Tuning an antibody against a LexA-family repressor

The target was a LexA-family transcriptional repressor from Clostridiaceae, or possibly one domain of it. The binding site was a largely helical surface, with a hydrophobic patch bordered by charged residues.

Target sequence: MQEKKDRKLAVLLAIDEFNHKRGYSPTVREIAKLVGVKSSSTVQKYLMDMEVWGMIERQRTLPRALVITDKGKEIIKAYEIVSGKSPGVKTVMSLA

Starting antibody Fv: VH: QVQLVQSGAEVRKPGASVTVSCKTSGYTGDIEVAVWVRQAPGQGLEWMGVINVIRGVPYFAQKFKGRVTLTRDTSTSTVFMELSSLRSDDTAIYYCARLIFIDPLSLGNQAIDFWGQGTLVTVSS VL: DIVMTQSPLSLPVTPGEAASISCRSSQSLLDDDGDNRLDWYLQKPGQSPQLLIYLASNRDTGVPHRFSGSGSGTEFTLKISRVEAEDVGVYYCMQDFQLWTFGQGTKVEIK

HC and LC mark the antibody's heavy and light chains, each numbered sequentially rather than by an antibody scheme. However plausible they look, all structures and binding effects here were computed, not measured.

At the start, the HC loops gathered around target Val52 and Trp53, while the LC lay near target Lys45 and the target's N-terminal residues. Each variant was built on, and compared with, the best design so far, called the reference.

Variant 1 changed HC valine 33 to isoleucine. The valine rested against target Val52 and Trp53. The predicted effect on binding was a reduction. No reliable pose emerged, though the result suggested little room for an extra methyl group.

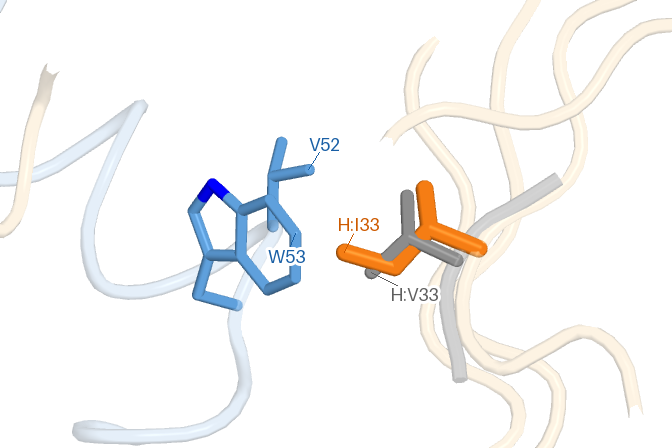
HC valine 33 to isoleucine beside target Val52 and Trp53, with the old side chain gray, the new one orange and target residues blue. Only one of the repeated predictions is pictured each time, with dashes for its possible hydrogen bonds; the text follows the consensus of the predictions, so the two can differ.

Variant 2 paired HC phenylalanine 101 to glycine with LC aspartate 32 to proline. The phenylalanine lay against target Trp53 and Met55, the aspartate against target Thr42. According to the prediction, it bound far worse than the reference. The complex could not be modelled confidently. Stripping an aromatic ring from the hydrophobic patch was a plausible cause, but neither substitution was tested alone.

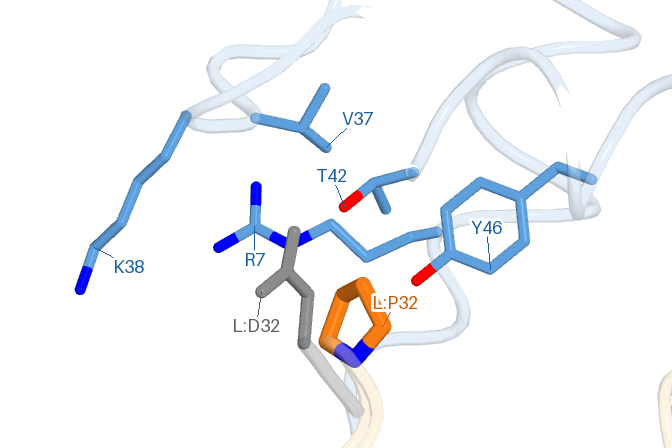
LC aspartate 32 to proline, laid onto the reference pose, near target Val37, Thr42 and Tyr46.

Variant 3 combined HC arginine 55 to lysine, HC phenylalanine 101 to tyrosine and LC aspartate 35 to glycine. The arginine formed a salt bridge with target Glu57, the phenylalanine covered the patch, and the aspartate paired with target Lys4. The computed verdict was a loss. Tyrosine kept the ring's contacts, but both salt bridges vanished, which may explain the result. Lysine, shorter than arginine, hardly reached the target.

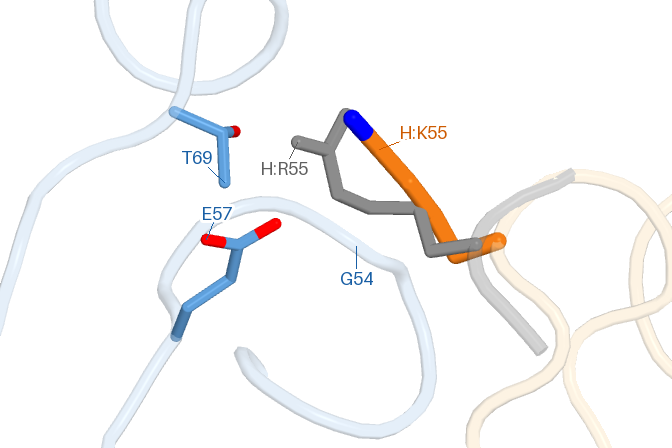
HC arginine 55 to lysine, with target Gly54, Glu57 and Thr69.

Variant 4 changed HC glutamate 32 to leucine. The glutamate leaned on target Trp53 and formed a salt bridge with target Lys71. Predicted binding became much weaker, with no dependable pose. Leucine cannot pair with a lysine's charge, so the missing carboxylate probably mattered.

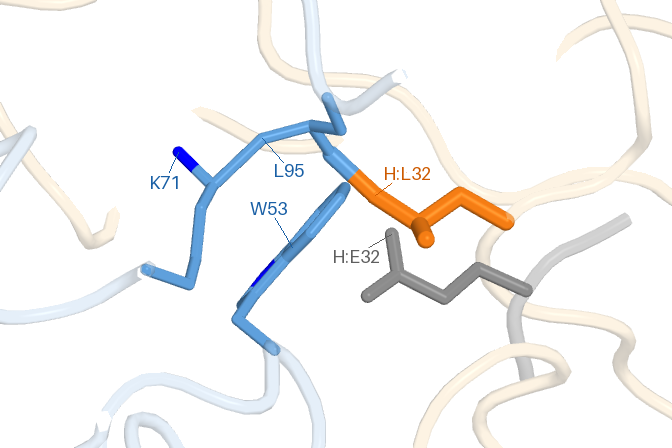
HC glutamate 32 to leucine, with target Trp53, Lys71 and Leu95.

Variant 5 joined HC phenylalanine 101 to tyrosine with LC aspartate 32 to leucine. The old residues touched target Trp53 and Met55, and target Thr42, respectively. The pair was predicted to strongly disfavor complex formation. Without a trustworthy structure, the cost of the added hydroxyl could not be separated from that of the leucine.

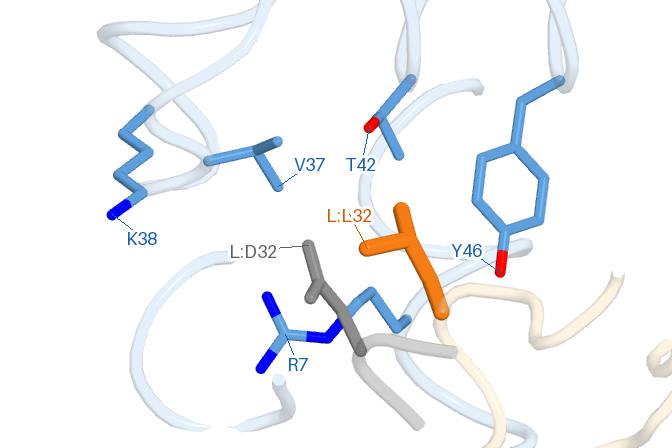
LC aspartate 32 to leucine, near target Arg7, Val37 and Thr42.

Variant 6 changed HC leucine 105 to glycine, at a position with no lasting target contact. The computed effect on binding was an improvement, and this became the reference. The glycine made no steady contact either, but HC Arg55 gained a hydrogen bond to the backbone of target Gly54, and LC Asp96 a salt bridge with target Lys45. A more flexible loop may have let the antibody settle more closely.

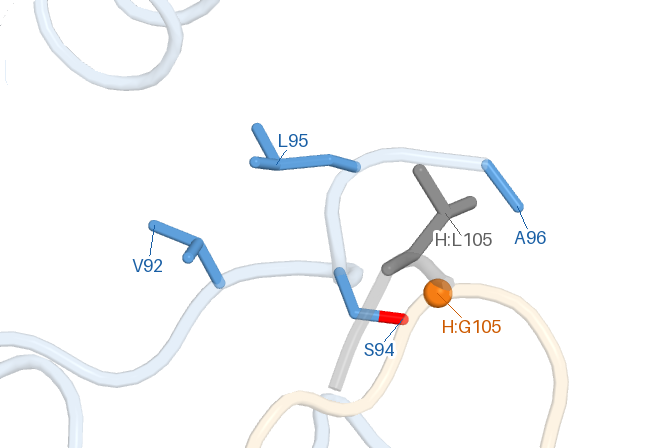
HC leucine 105 to glycine, with target Val92, Ser94, Leu95 and Ala96.

Variant 7 carried HC valine 33 to aspartate, HC leucine 99 to tryptophan and LC aspartate 32 to glycine. Both HC residues touched target Trp53, while the LC aspartate now met target Val37, Thr42 and the Lys38 backbone. The variant was predicted to bind far worse than the reference. Its pose was uncertain, but a charge and a bulky ring could each have disrupted the hydrophobic fit.

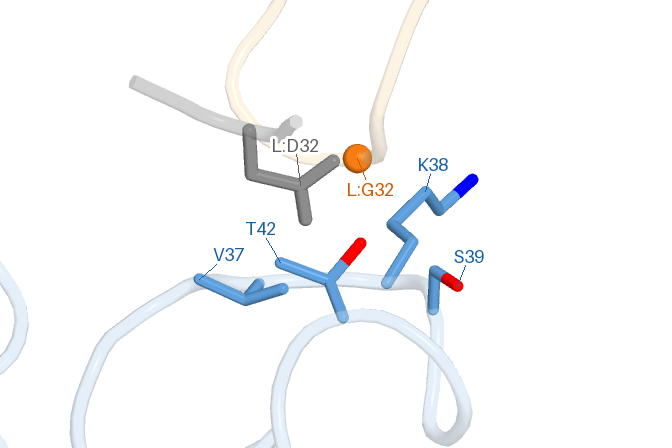
LC aspartate 32 to glycine, near target Val37, Lys38 and Thr42.

Variant 8 revisited two of those contact positions with HC valine 33 to arginine and LC aspartate 32 to phenylalanine. The modelled verdict was a large loss, and no convincing pose appeared. A long, charged arginine seemed ill suited to target Val52 and Trp53, although the phenylalanine may have contributed.

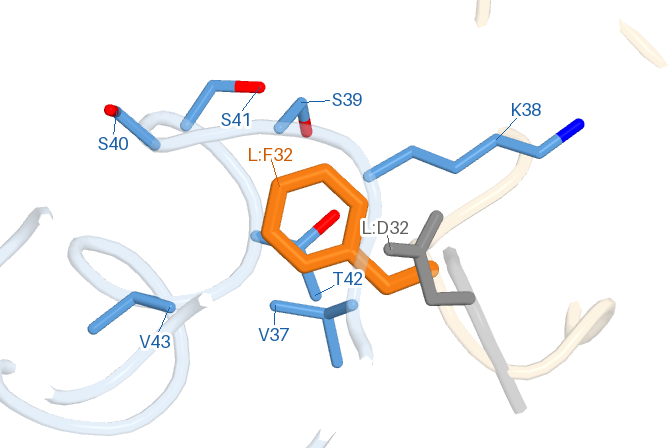
LC aspartate 32 to phenylalanine, laid onto the reference pose, with target Val37 through Val43.

Variant 9 combined HC asparagine 52 to glycine, HC tyrosine 59 to glycine and HC leucine 107 to tryptophan. On the target, the asparagine hydrogen-bonded to the Val52 backbone, the tyrosine covered Met48, Glu51 and Val52, and the leucine nestled among Lys8, Leu9 and Met55. The expected result was much weaker binding. No pose was well defined, perhaps because two contacting side chains were removed while a third grew.

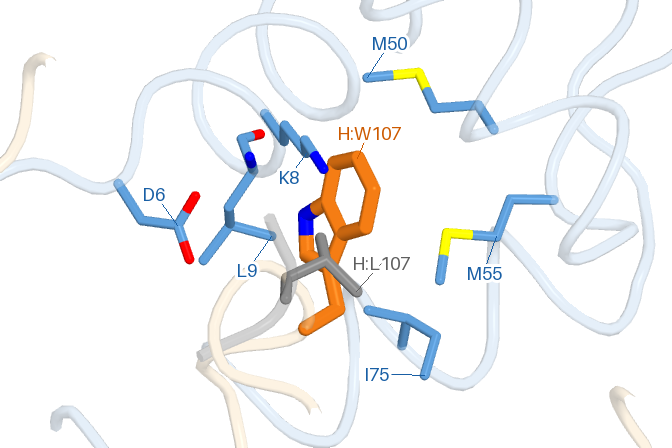
HC leucine 107 to tryptophan, among target Lys8, Leu9, Met55 and Ile75.

Variant 10 brought HC glutamate 32 to aspartate, HC leucine 107 to tyrosine and LC aspartate 96 to isoleucine. The original acids paired with target Lys71 and Lys45, respectively, and the leucine sat against target Lys8, Leu9 and Met55. In the model, the set strongly disfavored complex formation. Backbone hydrogen bonds survived at the latter two positions, but both salt bridges and the leucine's packing disappeared, apparently outweighing contacts gained elsewhere. The shorter aspartate probably lacked the reach.

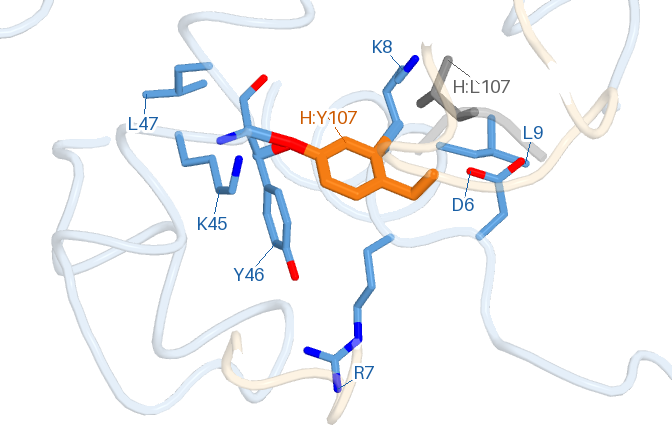
HC leucine 107 to tyrosine, with the old binder laid onto the new pose, near target Asp6, Lys8 and Leu9.

Variant 11 carried HC isoleucine 100 to asparagine, HC glycine 108 to serine and LC aspartate 32 to proline. The isoleucine only grazed target Trp53, and the glycine target Asp6 and Lys8, while the aspartate touched target Val37, Lys38 and Thr42. The predicted effect was an improvement, so all three entered the reference. Serine hydrogen-bonded to target Asp6, and proline kept the packing while giving up the bond to the target Lys38 backbone. HC Tyr59 also gained a hydrogen bond to target Arg58. The new bonds or a stiffer LC loop may have helped.

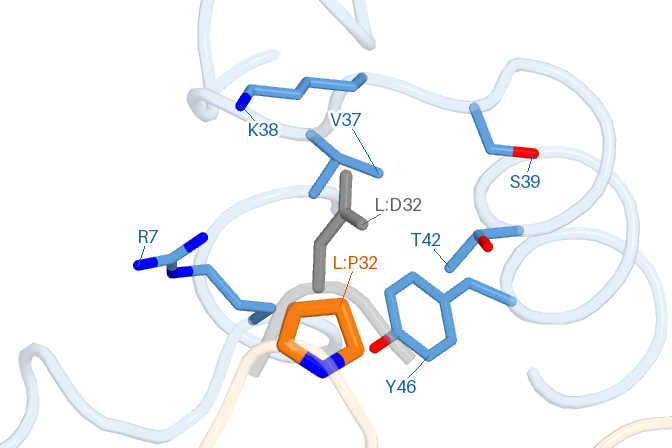
LC aspartate 32 to proline, near target Val37, Lys38, Thr42 and Tyr46.

Variant 12 made three HC substitutions: isoleucine 31 to aspartate, phenylalanine 101 to glycine and isoleucine 102 to methionine. Only the phenylalanine had steady contacts, with target Trp53, Met55 and Met93. According to the prediction, binding was far worse. The pose shifted, HC Asp31 took target Lys71 from HC Glu32, and HC Arg55 lost its salt bridge. Methionine reached target Asp49 and Trp53 but seemingly could not replace the ring.

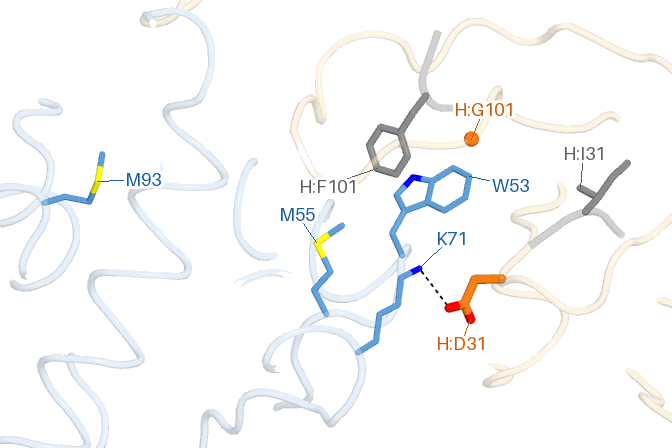
HC phenylalanine 101 to glycine and isoleucine 31 to aspartate, with target Trp53, Met55, Lys71 and Met93.

Variant 13 also stayed within the HC: valine 33 to isoleucine, alanine 34 to leucine and aspartate 103 to threonine. Only the valine engaged the target, at Val52 and Trp53. The computed verdict was a loss. Isoleucine kept those contacts, but HC Val57 and Tyr59 lost interactions with target Glu51, and the tyrosine its bond to target Arg58. Added bulk may have nudged the neighboring loop.

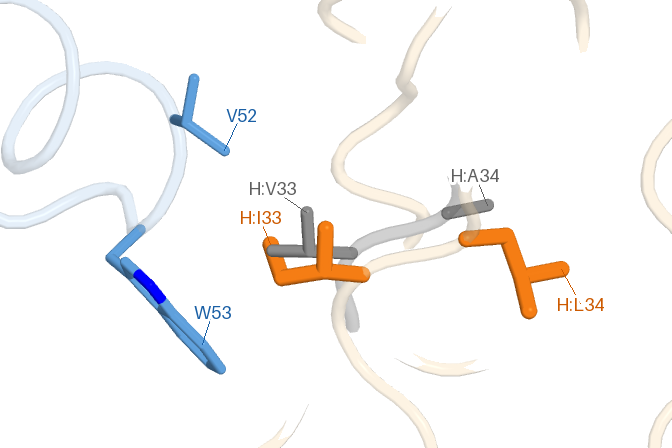
HC valine 33 to isoleucine and alanine 34 to leucine, with target Val52 and Trp53.

Variant 14 paired HC isoleucine 31 to aspartate with HC valine 33 to isoleucine. Again, only the valine consistently touched the target. Binding was predicted to get weaker. The new isoleucine preserved the packing and the aspartate paired with target Lys71, but HC Glu32 and Arg55 lost their salt bridges. The adjacent acids appeared to compete for one lysine.

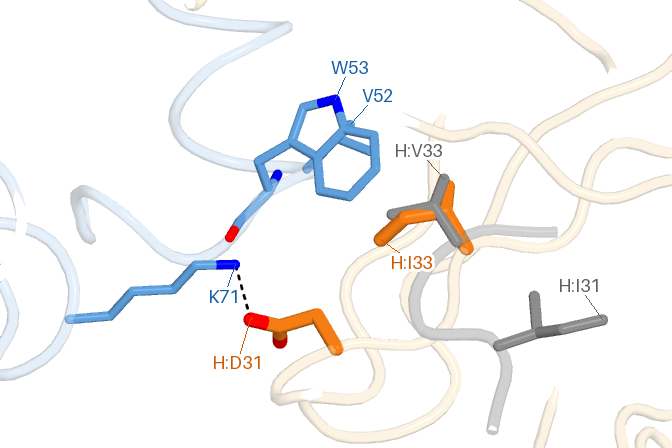
HC valine 33 to isoleucine and isoleucine 31 to aspartate, with target Val52, Trp53 and Lys71.

Variant 15 joined HC isoleucine 102 to methionine with LC tryptophan 100 to proline. Neither old residue had a persistent target contact. The pair was predicted to favor complex formation and was carried into the reference. The new residues made no steady contact either, and LC Asp96 merely came near the like-charged target Asp49, so the contacts did not explain the gain.

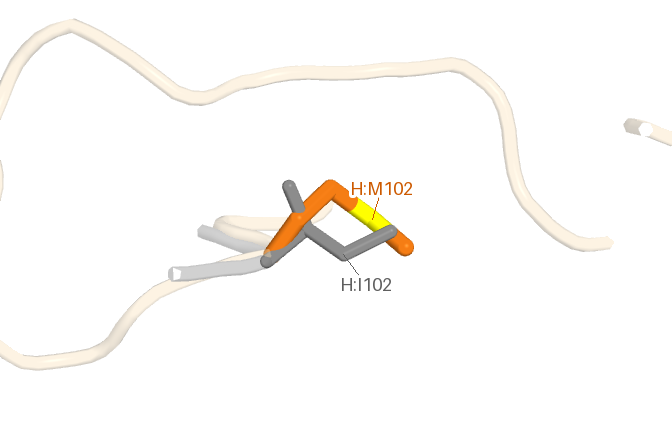
HC isoleucine 102 to methionine, with no target residue close enough to draw.

Variant 16 combined HC isoleucine 31 to aspartate and HC aspartate 103 to threonine, both at positions without steady contacts. The predicted effect on binding was about neutral, and the reference stood. HC Asp31 picked up target Trp53 and Lys71 as HC Glu32 lost them, which looked like an even exchange. This also made the isoleucine at HC position 33 a stronger suspect in variants 13 and 14.

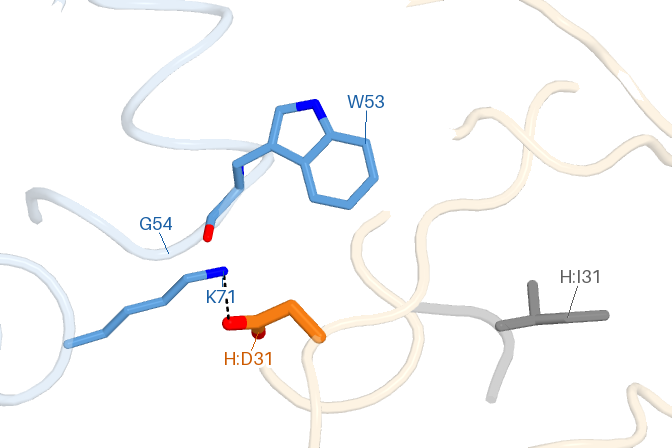
HC isoleucine 31 to aspartate, with the old binder laid onto the new pose, near target Trp53, Gly54 and Lys71.

The best design was variant 15, predicted to bind far better than the start, with a confidently modelled interface. Its HC carried isoleucine 100 to asparagine, isoleucine 102 to methionine, leucine 105 to glycine and glycine 108 to serine. Its LC carried aspartate 32 to proline and tryptophan 100 to proline.

Final sequence: VH: QVQLVQSGAEVRKPGASVTVSCKTSGYTGDIEVAVWVRQAPGQGLEWMGVINVIRGVPYFAQKFKGRVTLTRDTSTSTVFMELSSLRSDDTAIYYCARLNFMDPGSLSNQAIDFWGQGTLVTVSS VL: DIVMTQSPLSLPVTPGEAASISCRSSQSLLDPDGDNRLDWYLQKPGQSPQLLIYLASNRDTGVPHRFSGSGSGTEFTLKISRVEAEDVGVYYCMQDFQLPTFGQGTKVEIK

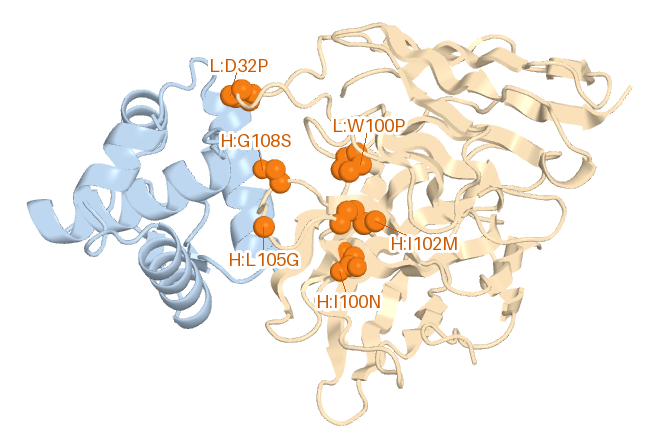
The whole final complex, with the target pale blue, the binder pale orange and side chains that differ from the start as orange spheres.

The predictions favored a close hydrophobic fit around target Val52, Trp53 and Met55, supplied by small HC Val33, aliphatic HC Leu99 and Leu107, and aromatic HC Tyr59 and Phe101. Around that core, they favored complementary charges with enough reach: HC Glu32 for target Lys71, HC Arg55 for target Glu57 and LC Asp96 for target Lys45. At the edge, a serine at HC position 108 and a proline at LC position 32 fitted well, though they improved the prediction only as part of a group.

The models argued against enlarging or charging HC Val33, removing the aromatic rings or breaking the salt bridges, and a second acid beside HC Glu32 offered no gain. Predicted improvements came from leaving the core intact and adjusting the surrounding loops, often at positions that scarcely met the target.